The target is a thioesterase family protein from Mycolicibacterium.

Target sequence: MAEPVTFGPFEHQVGIEDTARVLGSGALEVLGTPRMLAWLEHATCHVMSTELEDTHTSLGVRVEVDHLRPSAVGSTVAITVRIESRSPKSVTFVVDAVSPDRPDKPLASGRITRAIVHTEDFLRRL

Starting binder: EPRLYIPVQAPFESREAFDALMREMKARLERLAAEGRGRELLSFPKRWDPARKIGTATIVLRR

Predicted complex (target, then binder):
């Protein structure tokens, strides 16, 4: 059965604090890959609010993402995600980022898997 | 008042198919909340753009 629903767009404007130079992930004043990944993961976390019982939470456990094009300070990144598959213990998302001006030229794309855990049980085992 | 906003979009062949999917999603969210297993659904506005054949909606949940 097809999963036609896309969640998003979740939009972010690139600030100086988001750059590779500031994050320490590179030398240039362009959106740093760690921040792109955080924004993509944040979108999947939001969607999990529609999938989880209140006794459970999710954790990002696998990230497979290509950061394909740079984004300058002041530009906008629009993130969409969709659920590719579900199991009792995990959800895998297809994630995409584009500039709203150029939706045909991806900035990032990939997959994020989130594990579903019982919140109190997980915290007790830390 | 703290709220969660989750945007949704879907291209569809028809408004009727989009409306049906949104109805199913709304019912699921309402069932989970009534069972004490999910956040209260505060609103679920939706719109259909016939020129682009794209539906959009926003899931608004109590945090």
């Amino acid at each position: 059965m097809a999963e036609p629903v896309t969640f998003g767009p979740f939009e972010h404007q690139v600030g100086i604090e988001d750059t590779a130079r500031v994050l320490g992930s590179g030398a240039l004043e362009v959106l740093g890959t760690p921040r792109m990944l955080a924004w993509l993961e944040h979108a999947t976390c939001h969607v999990m609010s529609t999938e989880l019982e209140d006794t459970h939470t999710s954790l990002g456990v696998r990230v497979e993402v290509d950061h394909l094009r740079p984004s300058a300070v002041g530009s906008t990144v629009a993130i969409t995600v969709r659920i590719e598959s579900r199991s009792p213990k995990s959800v895998t998302f297809v994630v995409d980022a584009v500039s709203p001006d150029r939706p045909d030229k991806p900035l990032a794309s990939g997959r994020i898997t989130r594990a579903i855990v019982h919140t109190e049980d997980f915290l007790r085992r830390l | 008042e703290p709220r969660l906003y989750i945007p949704v979009q879907a291209p569809f062949e028809s408004r009727e198919a989009f409306d049906a999917l949104m109805r199913e999603m709304k019912a699921r969210l309402e069932r989970l909340a009534a069972e004490g297993r999910g956040r209260e659904l505060l609103s679920f506005p939706k719109r259909w753009d016939p020129a682009r054949k794209i539906g959009t909606a926003t899931i608004v949940l109590r945090r």

All structures and binding effects described here are computed estimates that only experiments could confirm.

What does R37Y do to a binder loop where Arg37 rests against the target's Glu53?

Prediction: The variant scores below the template, meaning the best design so far, and is dropped. It cannot be placed reliably on the target. A positive arginine probably suits the acidic Glu53 better than a neutral ring does.

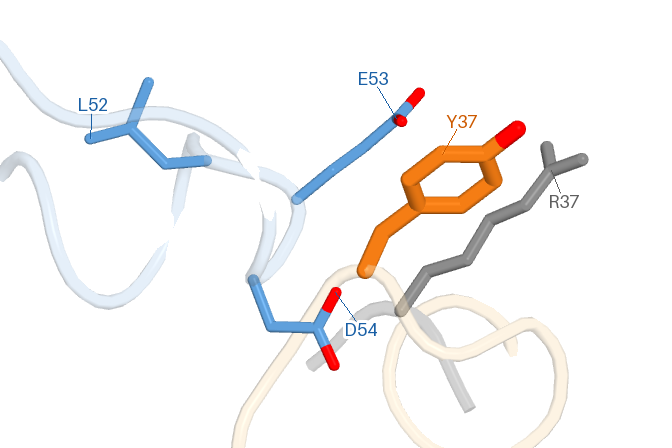
R37Y, overlaid on the template's pose, with the old side chain gray, the new one orange, and target residues Leu52, Glu53 and Asp54 blue. Dashes in these pictures mark polar contacts in a single prediction; the text follows the consensus of the predictions, so the two can differ.

How does V8L fare in the binder's first strand, where Val8 touches the target's Val5 and Phe7?

Prediction: It scores below the template, and its position on the target is uncertain. Leucine is hydrophobic like valine but larger, and this version of the binder may not accommodate it well.

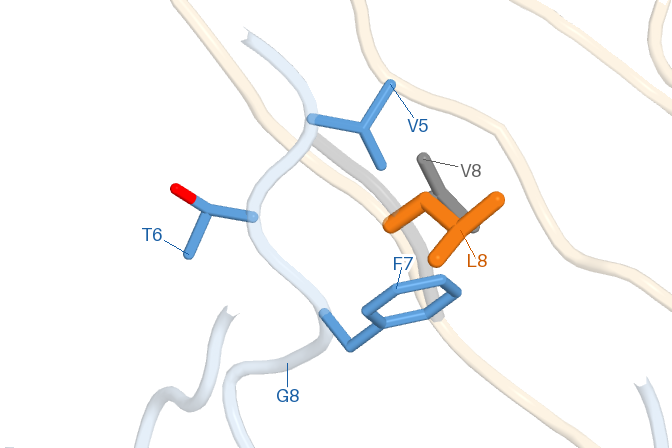
V8L, overlaid on the template's pose, beside target residues Val5 to Gly8.

The binder's Leu21 reaches from its helix to the target's Pro4 and Val5. What happens with L21M?

Prediction: The two designs score about level, so leucine stays. The variant's placement is too uncertain to show whether methionine makes the same contacts.

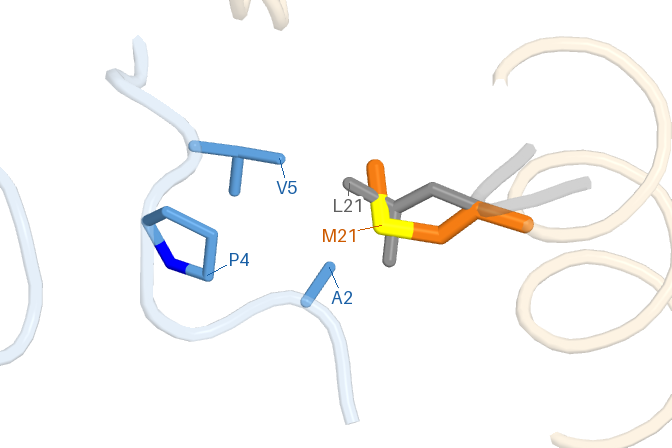
L21M near target residues Ala2, Pro4 and Val5.

What about P7H together with L61T? The binder's Pro7 forms a backbone hydrogen bond with the target's Gly8 and nestles against Gly8 and Phe10, while Leu61, in the binder's third strand, meets the target's Ser49.

Prediction: This pair scores below the template and has no dependable docked position. Both substitutions make nonpolar contact sites more polar, so either could be responsible.

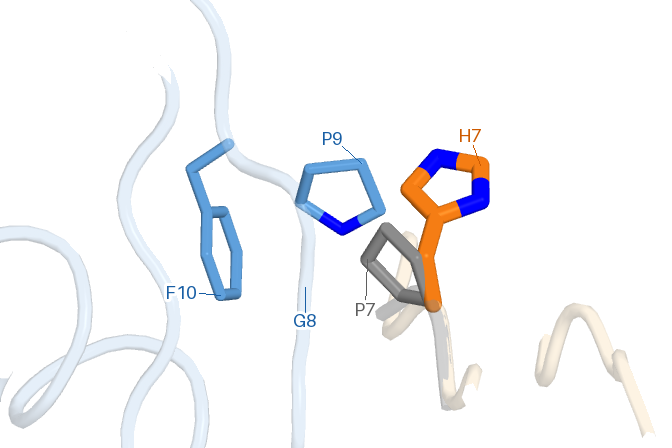
P7H, overlaid on the template's pose, with target residues Gly8, Pro9 and Phe10.

Phe12 sits in a binder loop with no consistent target contact. What comes of F12Q?

Prediction: The variant scores far above the template and replaces it. Gln12 only grazes the target's Pro4, and the binder's Gln9 gains a hydrogen bond to the backbone of target Gly8. These modest changes do not explain so large a gain, though a polar residue may suit the loop better.

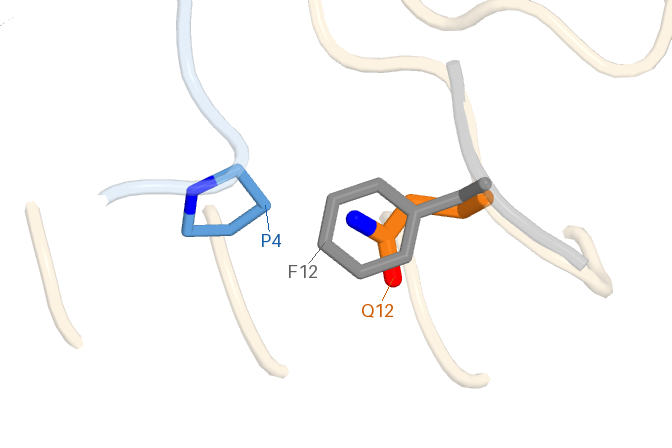
F12Q beside the target's Pro4.

What if P11E and L32R are combined? The binder's Pro11, in the first strand, lightly brushes the target's Pro4, and its helix residue Leu32 just reaches the target's Thr50.

Prediction: Scoring above the template, this design carries both substitutions forward. Glu11 has no lasting target contact, while Arg32 hydrogen-bonds to the backbone of target Glu51. The binder's Gln9 trades its bond to target Gly8 for contact with Thr6. The arginine's bond plausibly helps, but this step cannot separate the two substitutions.

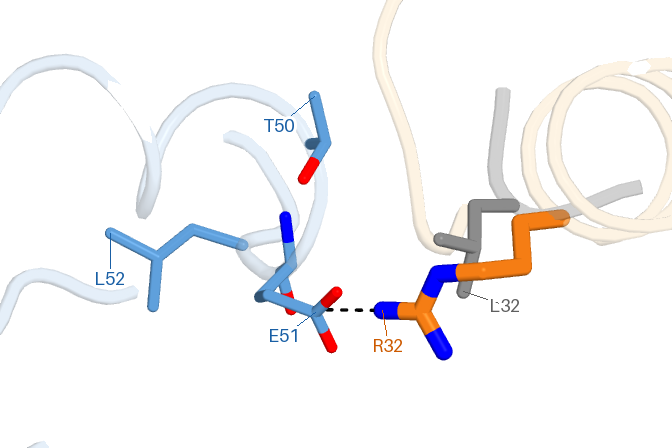
L32R with target residues Thr50, Glu51 and Leu52.

How does the binder's helix take E24Q and R28K? Its Glu24 skims the target's Ala2, and its Arg28 forms a salt bridge with the target's Glu51, close to the target's positive Arg86.

Prediction: The score is about even with the template's, and neither substitution is kept. Gln24 has no regular partner, and Lys28 loses the bridge while staying near Arg86. A new contact between binder Ile6 and target His46 may offset that loss.

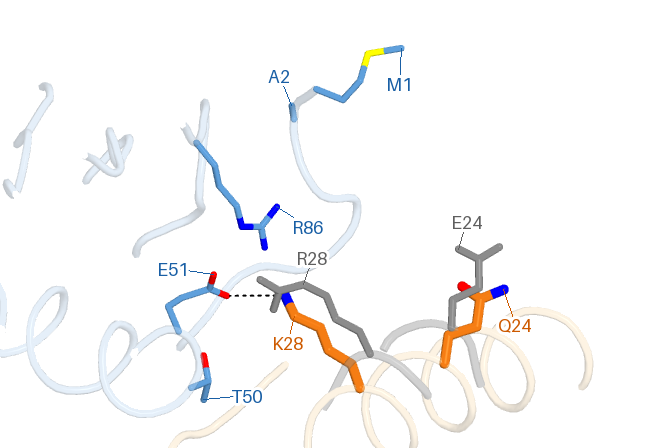
R28K and E24Q with target residues including Ala2, Glu51 and Arg86.

What does P7L do by itself, where the binder's Pro7 bonds to the backbone of target Gly8 and lies against Gly8 and Phe10?

Prediction: It scores far below the template, with no trustworthy placement. Since leucine is also nonpolar, the likely loss is proline's compact ring and the backbone shape it imposes.

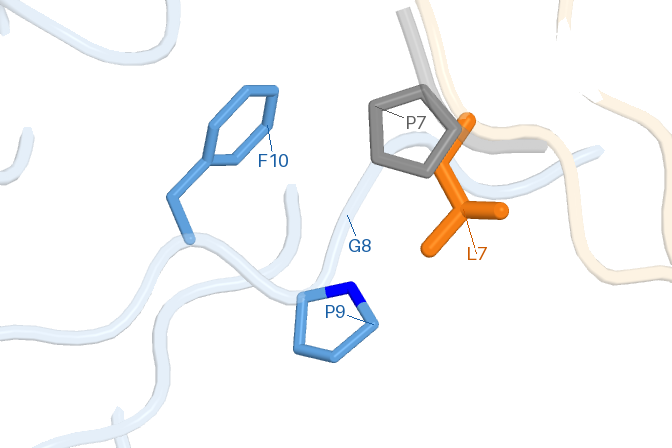
P7L, overlaid on the template's pose, near target residues Gly8, Pro9 and Phe10.

The binder's Leu21 now contacts the target's Val5, and its loop residue Gly36 brushes the target's Glu53. What follows from L21V with G36K?

Prediction: The variant scores roughly level, leaving the template unchanged. Val21 only skims the target's Ala2, Glu3 and Val5, and Lys36 stays at the fringe of Glu53. Opposite charges placed near each other do not necessarily form a salt bridge.

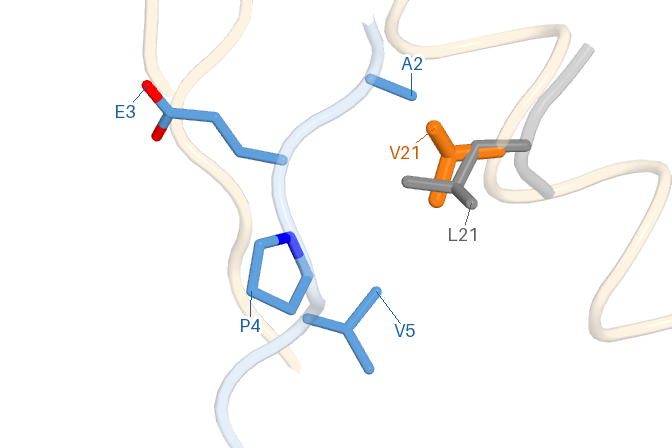
L21V with target residues Ala2 to Val5.

What is the effect of E24L plus G38L? The binder's Glu24 makes slight contact with the target's Ala2, as its loop residue Gly38 does with the target's Leu52 and Glu53.

Prediction: Together they score below the template. Leu24 finds no stable partner, and Leu38 settles against the target's Thr50, which the binder's Leu29 no longer touches. The added bulk may displace an existing contact, though either substitution could contribute.

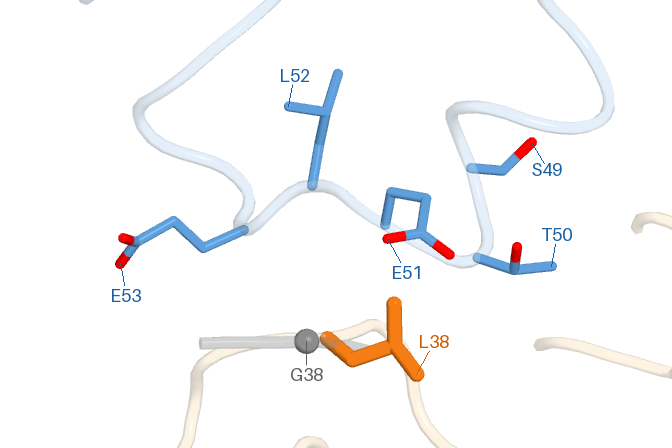
G38L alongside target residues Ser49 to Glu53.

How does V8L fare when paired with I54R? The binder's Val8 still touches the target's Val5 and Phe7, while Ile54, in the binder's third strand, has no persistent target contact.

Prediction: The pair scores above the template, and both are kept. Leu8 retains valine's partners, Arg54 makes no steady contact, and the binder's Gln9 stops leaning on target Thr6. The contacts do not explain the gain. Since V8L alone scored below the starting design, Arg54 or the substitutions adopted since then may make the difference.

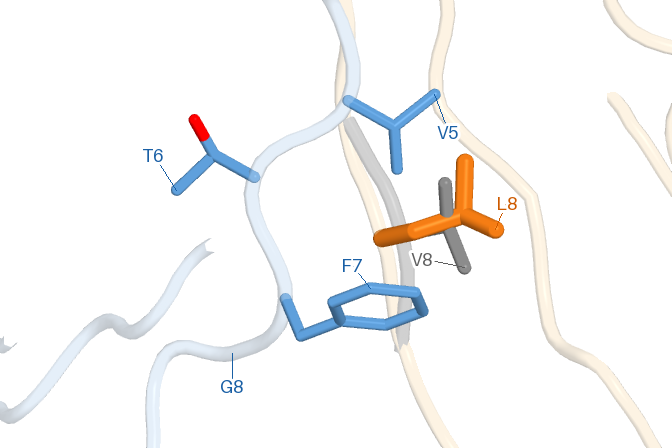
V8L with target residues Val5 to Gly8.

The binder's Arg32 hydrogen-bonds to the backbone of target Glu51. What does R32A do?

Prediction: Alanine scores below arginine, which stays. The short side chain loses the bond and has no consistent target contact, suggesting that arginine's reach and hydrogen bonding are useful here.

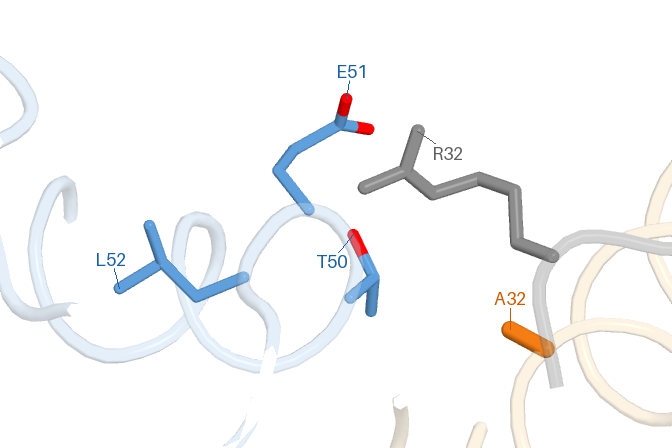
R32A near target residues Thr50, Glu51 and Leu52.

What about Q9R, where the binder's Gln9 pairs backbone to backbone with the target's Thr6?

Prediction: It scores on a par with the template and is not adopted. Arg9 keeps the hydrogen bond and also rests against Thr6. The backbone, which both residues share, probably supplies the main interaction.

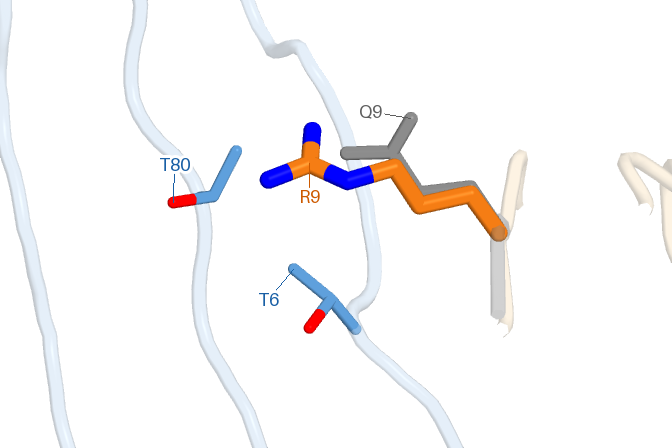
Q9R with target residues Thr6 and Thr80.

Where do Q9L and R28M lead? The binder's Gln9 has its backbone bond to target Thr6, and its Arg28 bridges to the target's Glu51 while touching Arg86.

Prediction: The result scores below the template. Leu9 keeps the bond and lies against Thr6, but Met28 merely brushes the target's Thr50, and the binder's Leu61 loses contact with that threonine. In exchange, binder Arg32 bonds to Thr50's backbone and binder Arg37 forms a salt bridge with target Glu53. The lost Glu51 bridge is a doubtful explanation by itself, since the Lys28 variant also lacked it and scored level.

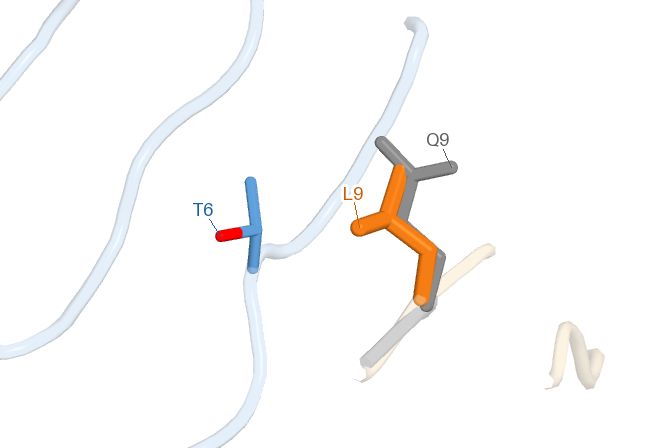
Q9L beside the target's Thr6.

The binder's Leu8 lies against the target's Val5 and Phe7. How does L8T compare?

Prediction: Threonine scores far below leucine, and the binder's placement becomes uncertain. A small side chain with a hydroxyl group is probably a poor match for these two hydrophobic partners.

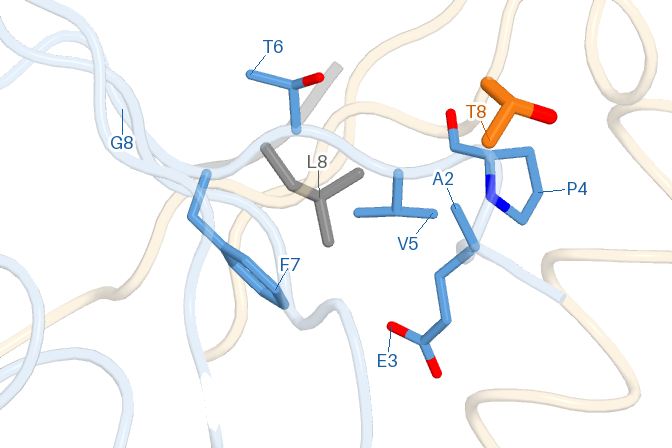
L8T, overlaid on the template's pose, with target residues Ala2 to Gly8.

What happens with L8F and R39E? The binder's Leu8 meets the target's Val5 and Phe7, and its loop residue Arg39 forms a salt bridge with the target's Asp54.

Prediction: This combination scores far below the template. Phe8 keeps both partners, but the binder's Leu21 and Met25 lose target Val5, and Leu21 also loses Pro4. Glu39 only grazes the target's Ser49 and Asp54. New links from binder Leu4 to target His46, and from binder Arg32 to the backbone of target Leu52, do not compensate. The larger ring may push the helix away, the reversed charge may repel Asp54, or both.

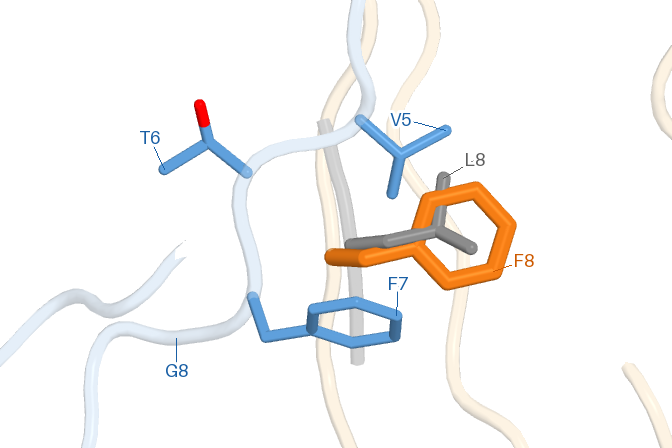
L8F with target residues Val5 to Gly8.

The best design carries V8L, P11E, F12Q, L32R and I54R. It scores far above the starting binder, and its interface is predicted with confidence.

Final binder: EPRLYIPLQAEQESREAFDALMREMKARLERRAAEGRGRELLSFPKRWDPARKRGTATIVLRR

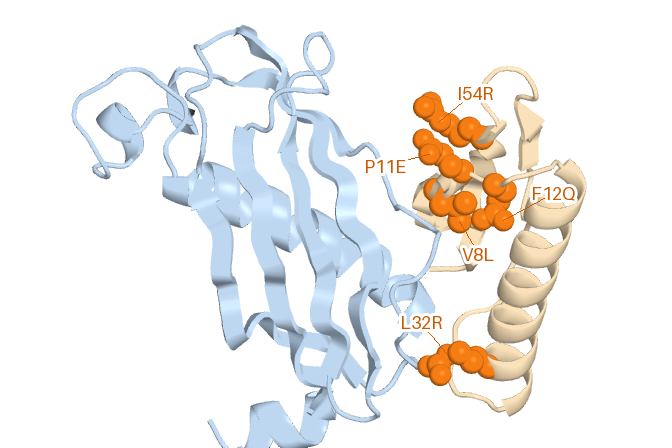
The final complex, with the target pale blue, the binder pale orange, and side chains that differ from the start as orange spheres.

The predictions favor a binder strand that pairs with the target's backbone, joining binder positions 7 and 9 to target Gly8 and Thr6. Proline is preferred at 7, while 9 accepts glutamine or arginine. Position 8 suits a medium-sized hydrophobic side chain, valine or leucine depending on the surrounding sequence. Around it, the binder's nonpolar Ile6, Ala10, Leu21 and Met25 cover the target's Pro4, Val5 and Phe7.

At the target's helix, the modelled interface sets the binder's hydrophobic Leu29, Ile59 and Leu61 against target Thr50, and binder Tyr5 adds a backbone hydrogen bond to target His46. Arginines face the neighboring acidic stretch: binder Arg28 and Arg32 engage target Glu51, and binder Arg39 pairs with target Asp54. Glutamine is strongly favored over phenylalanine at binder position 12, despite making little contact.

The predictions argue against replacing the binder's Pro7, putting a small polar residue at 8, or giving up arginine at 32 or 37. Phenylalanine at 8, bulk at 38 and a negative charge at 39 also look unfavorable, though each was tried only alongside another substitution.